A tryptophan on one strand, close to a phenylalanine in the adjoining loop, was the most distinctive residue of the site examined here. The target was a bacterial peptidase M15A C-terminal domain-containing protein, possibly represented by a single domain, and the binder was a nanobody. Nothing was measured experimentally: all structures and effects on binding were computational predictions.

The target sequence was: MPKRRITEHFTMDELVFSQTALRLGIDNTPTAETQRNLVLLARFLEDVRALLGDSPLVISSGYRSPALNQRIGGSLNSAHMSGLAADFTVPAAGTVLQVCRVIERSGLGFEQLIHEFGGWVHLAIPPAGRAASRRVNSIFAGTGYMAGIRPKPTPIE

The starting nanobody was: EVQLVESGGGLVQAGGSLRLSCAASGSTDGIVIMGWYRQAPGKQRVVVASIFFNGITEYSNSVKGRFTISRDNAKNTVYLQMNSLKPEDTAVYYCWLAFENRKEYWGQGTQVTVSS

Predicted complex (target, then binder):
Amino acid sequence: MPKRRITEHFTMDELVFSQTALRLGIDNTPTAETQRNLVLLARFLEDVRALLGDSPLVISSGYRSPALNQRIGGSLNSAHMSGLAADFTVPAAGTVLQVCRVIERSGLGFEQLIHEFGGWVHLAIPPAGRAASRRVNSIFAGTGYMAGIRPKPTPIE
Amino acid sequence: EVQLVESGGGLVQAGGSLRLSCAASGSTDGIVIMGWYRQAPGKQRVVVASIFFNGITEYSNSVKGRFTISRDNAKNTVYLQMNSLKPEDTAVYYCWLAFENRKEYWGQGTQVTVSS
Repeated sequence: MPKRRITEHFTMDELVFSQTALRLGIDNTPTAETQRNLVLLARFLEDVRALLGDSPLVISSGYRSPALNQRIGGSLNSAHMSGLAADFTVPAAGTVLQVCRVIERSGLGFEQLIHEFGGWVHLAIPPAGRAASRRVNSIFAGTGYMAGIRPKPTPIE
Repeated sequence: EVQLVESGGGLVQAGGSLRLSCAASGSTDGIVIMGWYRQAPGKQRVVVASIFFNGITEYSNSVKGRFTISRDNAKNTVYLQMNSLKPEDTAVYYCWLAFENRKEYWGQGTQVTVSS
């Protein structure tokens, strides 16, 4: 079976793959409209890849079908359900913190960038034709959302 | 709804070992991180170790090389093997987990006391 490569370094398969969906037997097939969004996402991720010295991105979550999103307790407005968000790491480029800071300091037009629990980057793009908001947050155990890209909290004392 | 049950704490001499367990039950689909935090008397709760869904682990500098976190996916259980224990490891140890939707759950805590 040929892989559905949509840009130089990204395939449709890796953007729709979900280990949770596979384990639970949940269909994670995107609609045609969502596939068009995933092409836009893949093009944006090529820019992120280039920004990070052509380091491979390791995608852990991209598209989430409504059934998958509901099962994992995701929001009804999740950009993952629209094919407009990906969670990833870039091990060859550094820690998740370092990667988040490089993306934040760039001129890239992301909608949302989140440093999640020290474990991955969450990046969303705006829908086609919409201006990017460039919202930046961090979240760690017990903190809720915090403004900006932050390191894991270190206790003072 | 998730319930966390910790076990394995207790009193141990310096240099000894303990193994903590934390079993997650209830609606466990979508867990992306499990981990251990500890709180010594009069201190803030701090991270000890985390294990991510993809198998990556992280440790605080104070426990690297002495503690090992692991996960049994079939049992939704996370373990903390604590070797070469020191009096400064004395704390209440809390199990913690987070879901893809960023919802978090904390255990009740289990006391670990390391005597010299």

Residues were numbered sequentially along each chain, not by an antibody scheme. All substitutions were in the nanobody, and each mutant was built on and compared with the running best. This was initially the starting design, which could not be placed reliably on the target, so its contacts were unknown.

The first mutant, E104Q, exchanged an acid in CDR3 for its neutral amide. It was predicted to bind about as well as the start, still lacked a dependable placement, and was not kept.

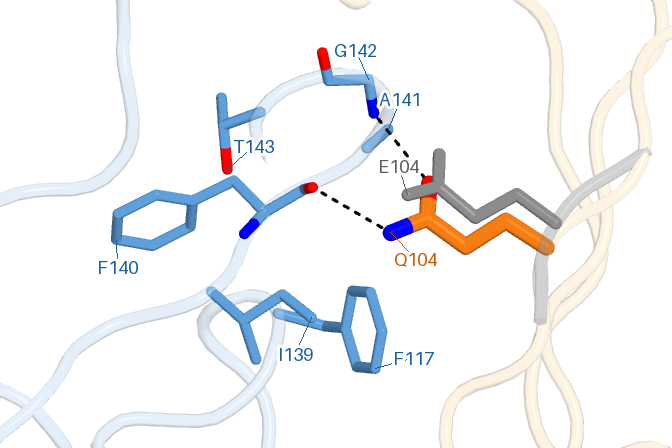
E104Q near target F117 and I139 to T143, with the old side chain in gray, the new one in orange and target residues in blue. Each close-up shows one of several predicted models, with close polar atoms joined by dashes; the discussion ignores those that don't recur across predictions.

G30I/E100F put hydrophobic side chains in place of a CDR1 glycine and a CDR3 acid. Predicted binding was worse, and with neither complex well defined, no contact could explain why.

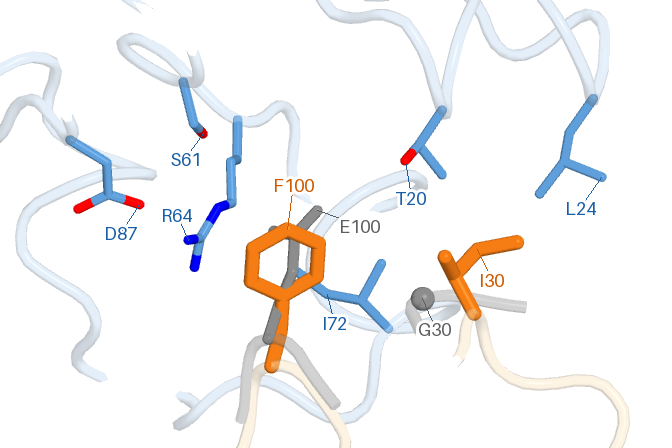
G30I/E100F with target T20, L24, R64, I72 and D87.

D29F/V32L/F52Y enlarged two CDR1 residues and added a hydroxyl to a CDR2 ring. This mutant was also predicted to bind worse. Its position on the target remained uncertain, and the three effects could not be separated.

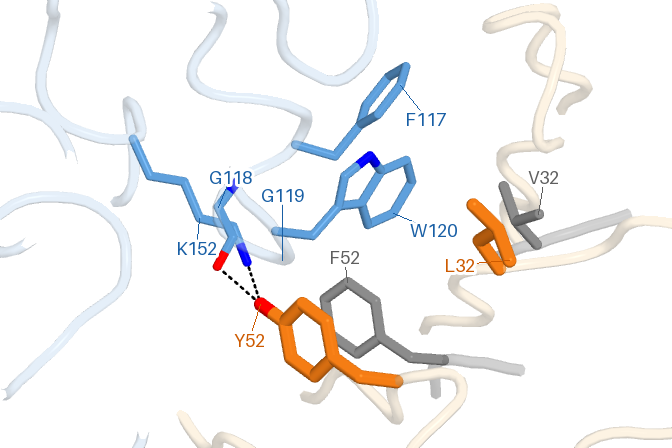
V32L and F52Y beside target F117, G119, W120 and K152.

I33V/E58P/R102M shortened a CDR1 side chain and removed a charge from each of CDR2 and CDR3. It was expected to bind worse than the start, again with no reliable structure to interpret.

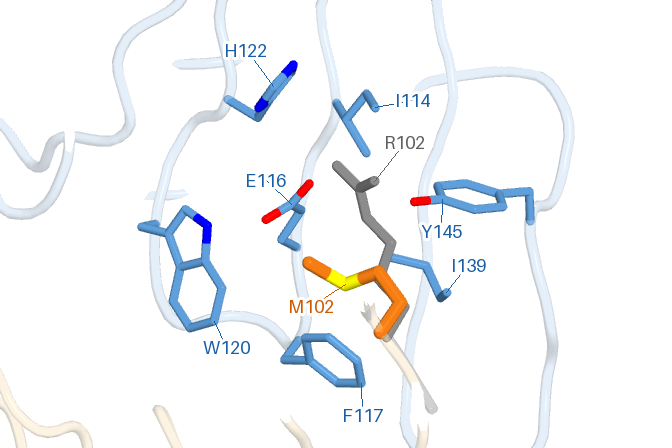
R102M among target E116, F117, W120 and H122.

F99L/E104Q combined the earlier amide substitution with a smaller hydrophobic residue in CDR3. The pair was predicted to bind better and became the running best, now with a defined interface. Q104 lay against target F117 and A141 and hydrogen-bonded to the backbone of F140, G142 and T143. An amide suits exposed backbone because it can both donate and accept hydrogen bonds. Yet E104Q alone had changed little, so L99, which made no consistent target contact, apparently contributed indirectly, perhaps through the shape of CDR3.

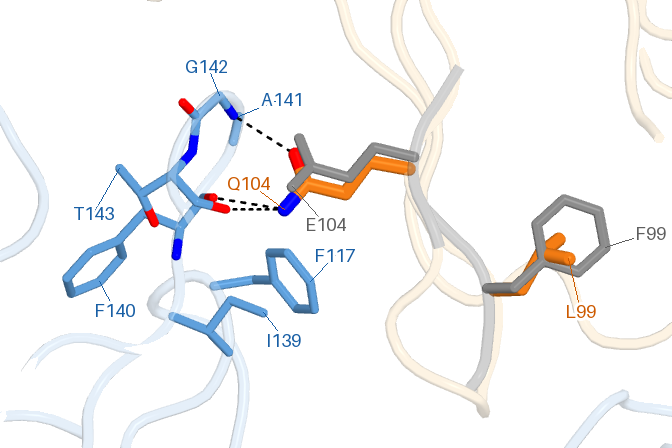
F99L/E104Q and the target segment I139 to T143, together with F117.

V32L added one carbon to a CDR1 residue that rested on target W120. Predicted binding became far worse, and the complex lost its definition. Leucine may have fitted poorly against the ring in this particular arrangement of the loops.

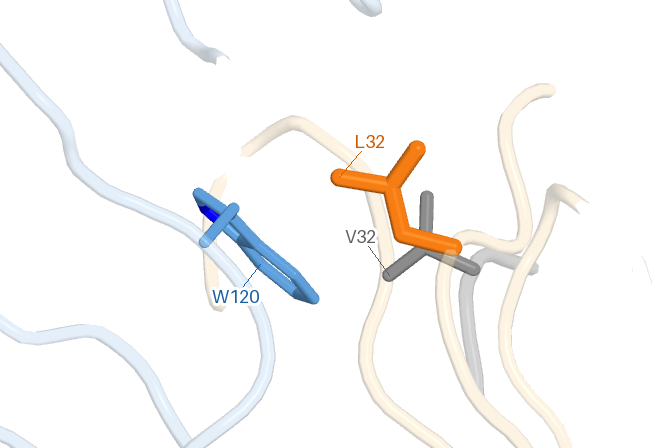
V32L next to target W120.

E100R reversed the charge of a CDR3 residue that hydrogen-bonded to target T20, formed a salt bridge with R64 and touched I72. The mutant was predicted to bind about equally well and was not retained. R100 still touched I72 and paired with target D87, but lay against the like-charged R64. Nanobody N101 meanwhile lost its hydrogen bond to the I72 backbone and gained contact with target G74. With both an acid and a base within reach, gains and losses plausibly cancelled.

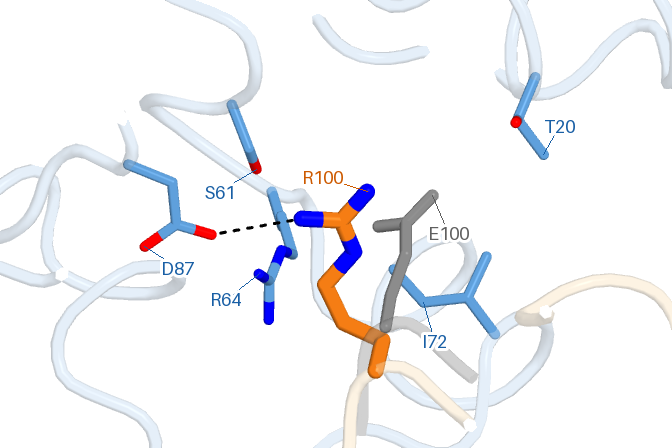
E100R with target T20, R64, I72 and D87.

D29F replaced a CDR1 aspartate that contacted target L24 and formed a salt bridge with R71. The prediction was for worse binding, with no trustworthy placement. In this background, the ring presumably did not make up for the lost charge pair.

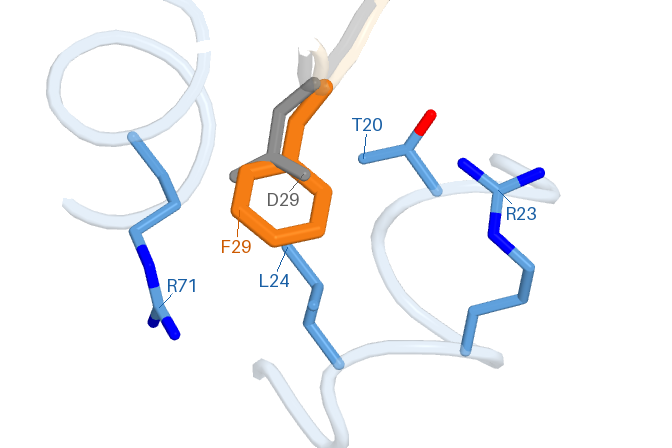
D29F facing target T20, R23, L24 and R71.

D29F/V32L/K103R altered the residues meeting target R71 and W120, along with a CDR3 lysine that had no lasting target contact. It was predicted to bind far worse and could not be positioned with confidence. Both CDR1 substitutions had been unfavorable singly, so there was no need to invoke K103R.

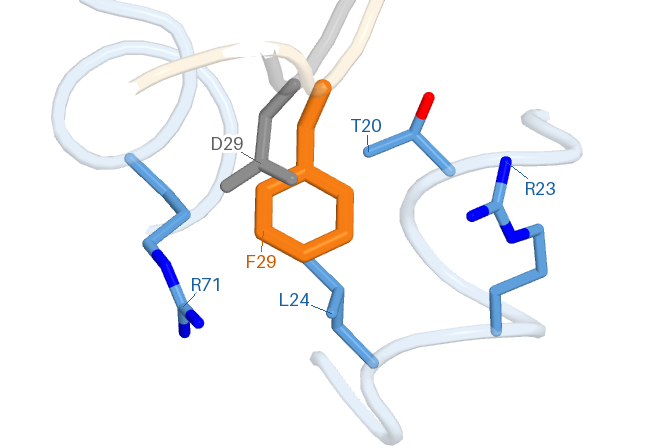
The D29F substitution of the triple mutant, near target R23, L24 and R71.

D29S/S50F/F52N changed the same aspartate and two CDR2 residues: S50, which only grazed target K152, and F52, which lay against G119 and W120. Binding was predicted to be worse, and the placement became uncertain. Loss of the salt bridge, loss of aromatic contact or crowding at position 50 could each have contributed.

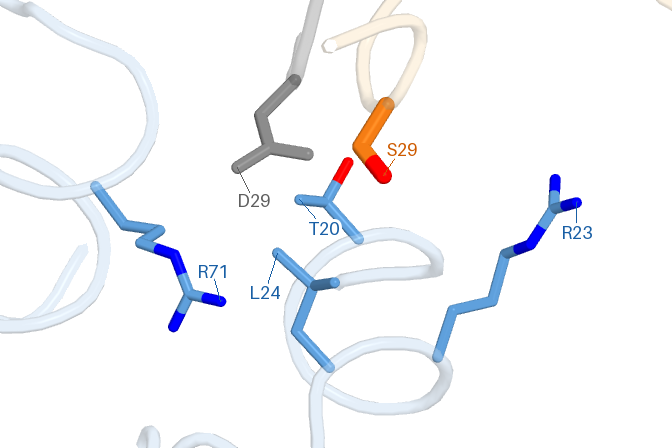
D29S with target T20, R23, L24 and R71.

In I33Q/W96M, both original residues touched target F117, with I33 in CDR1 also reaching W120 and W96 in CDR3 reaching A141. This mutant was predicted to bind far worse, without a well-defined complex. A polar amide and a flexible methionine probably covered the aromatic patch less well, although neither was tested alone.

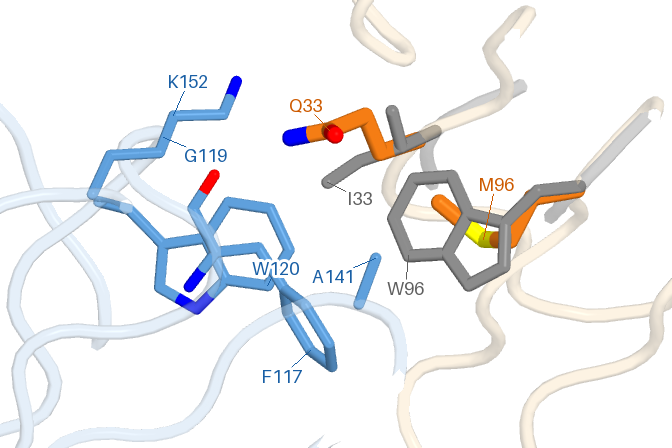
I33Q/W96M laid onto the earlier design's pose, with target F117, W120 and A141.

A98V added two methyl groups to a CDR3 residue in contact with target F117. The mutant was predicted to bind far better and became the running best. V98 still met F117, probably filling the space beside the ring more completely. Nanobody R102 left target F117 and its hydrogen bond with H122, instead lying on W120 and pairing with D87, though near the like-charged R64. Nanobody E100 lost its salt bridge to R64. The gain belonged to this one substitution, but may have arisen partly through the rearrangement.

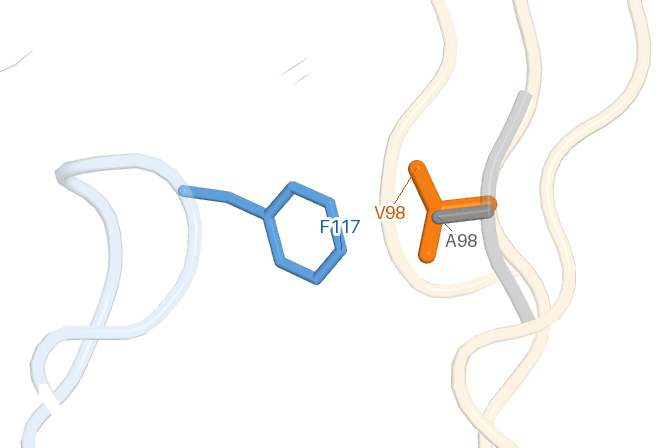
A98V beside target F117.

T28I/D29F/V32L changed three CDR1 residues. T28 had no persistent target contact, D29 now paired with target R23 and R71 and touched L24, and V32 rested on W120. The combination was predicted to bind better and was carried forward. F29 lay against target R71 and I72, with a backbone hydrogen bond to R23, while L32 kept the W120 contact and I28 made no stable contact. Elsewhere, nanobody F53 reached W120, and framework R38 and S62 gained a salt bridge and a hydrogen bond, respectively, to target E157. Since D29F and V32L had each been unfavorable earlier, their effects seemed to depend on context, possibly supplied by V98, I28 or both.

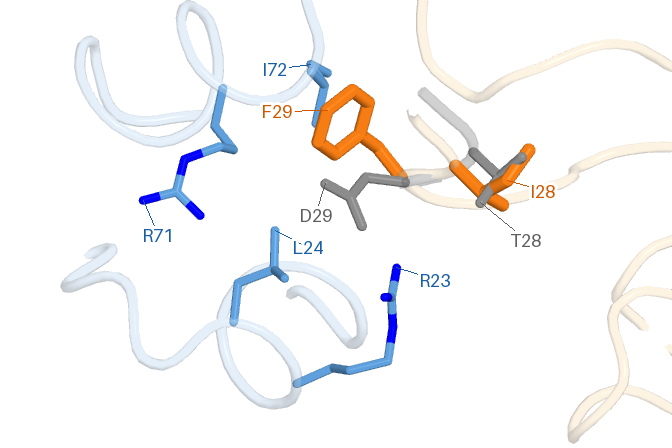
T28I and D29F near target R23, L24, R71 and I72.

W96V/R102M replaced the tryptophan on target F117 and A141, and the arginine that lay on W120 and formed salt bridges with D87 and E116. Far worse binding was predicted, and the placement was no longer reliable. Valine offers much less surface and methionine cannot pair with acids, so either loss could have been responsible.

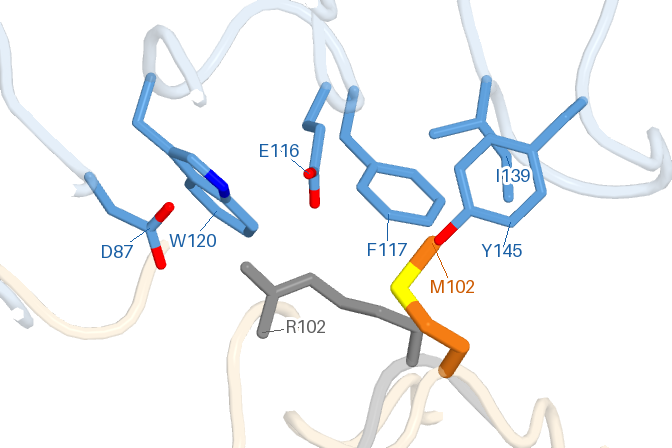
R102M laid onto the earlier design's pose, among target D87, E116, F117 and W120.

E100H/N101T altered neighboring CDR3 residues that both touched target I72. E100 hydrogen-bonded to target T20, while N101 bonded to the I72 backbone and contacted G73. The mutant was predicted to bind far worse. H100 stayed on I72 and T101 touched G73 and G74, but both hydrogen bonds disappeared, as did the contact of nanobody F53 with W120. These losses may have mattered collectively, since E100R had shed the same hydrogen bonds at little predicted cost while gaining a different salt bridge.

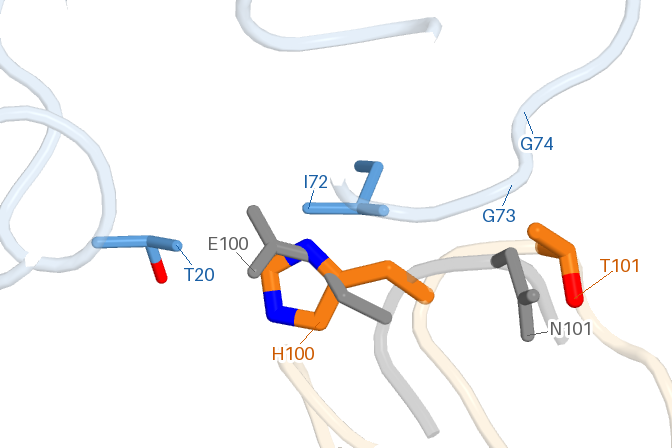
E100H/N101T with target T20, I72, G73 and G74.

F29Y/Q104W added a hydroxyl to the ring against target R71 and I72, and replaced the glutamine bonded to the backbone of F140, G142 and T143. Predicted binding was far worse, and no dependable complex emerged. A bulky indole could hardly reproduce the amide's hydrogen bonds, but the tyrosine may also have contributed.

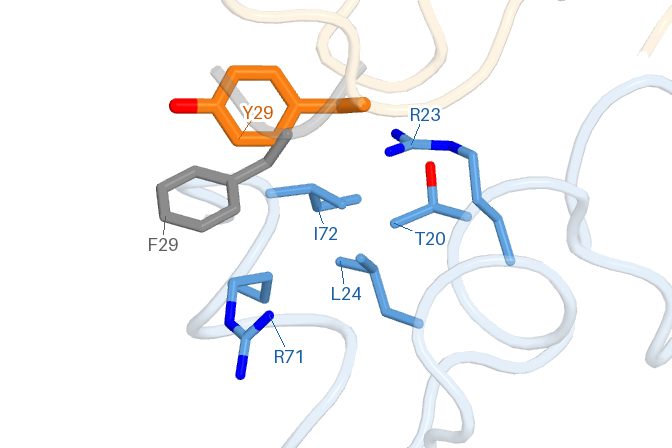
F29Y near target R23, L24, R71 and I72.

The best design overall thus carried T28I/D29F/V32L/A98V/F99L/E104Q. It was predicted to bind far better than the start, with a confidently modelled interface.

Its sequence was: EVQLVESGGGLVQAGGSLRLSCAASGSIFGILIMGWYRQAPGKQRVVVASIFFNGITEYSNSVKGRFTISRDNAKNTVYLQMNSLKPEDTAVYYCWLVLENRKQYWGQGTQVTVSS

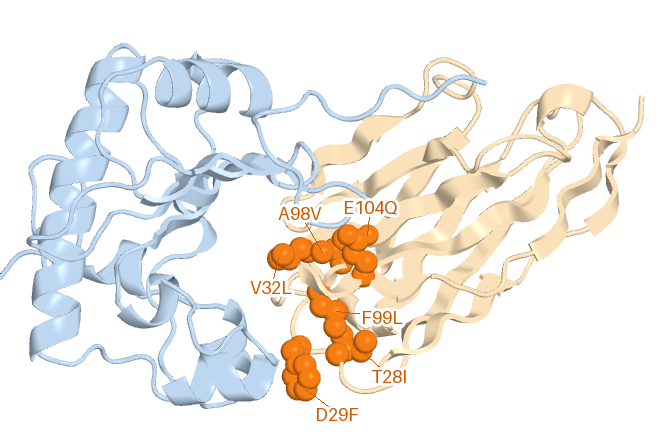
The whole final complex, with the target in pale blue, the nanobody in pale orange and side chains differing from the start as orange spheres.

The predictions favored, above all, hydrophobic cover for target F117 and W120. Nanobody I33, W96 and V98 supplied it at F117, with valine clearly preferred to alanine at 98, while L32, I33, F52 and F53 surrounded W120. Around this core, the favored design placed an amide at 104 against the target's F140 to T143 backbone, accompanied by leucine at 99, and an arginine at 102 by target D87 and E116. Polar residues at 100 and 101 bonded to target T20 and I72, although position 100 tolerated either charge when tested. At the periphery, nanobody E58 and R38 complemented target K152 and E157, pairings never tested in isolation.

The predictions disfavored combinations that shrank the hydrophobic core or made it polar, removed the charge at 102, or replaced the hydrogen-bonding residues at 101 and 104. Phenylalanine at 29 and leucine at 32 were favored only together, alongside I28 and V98, and should not be assumed to help on their own.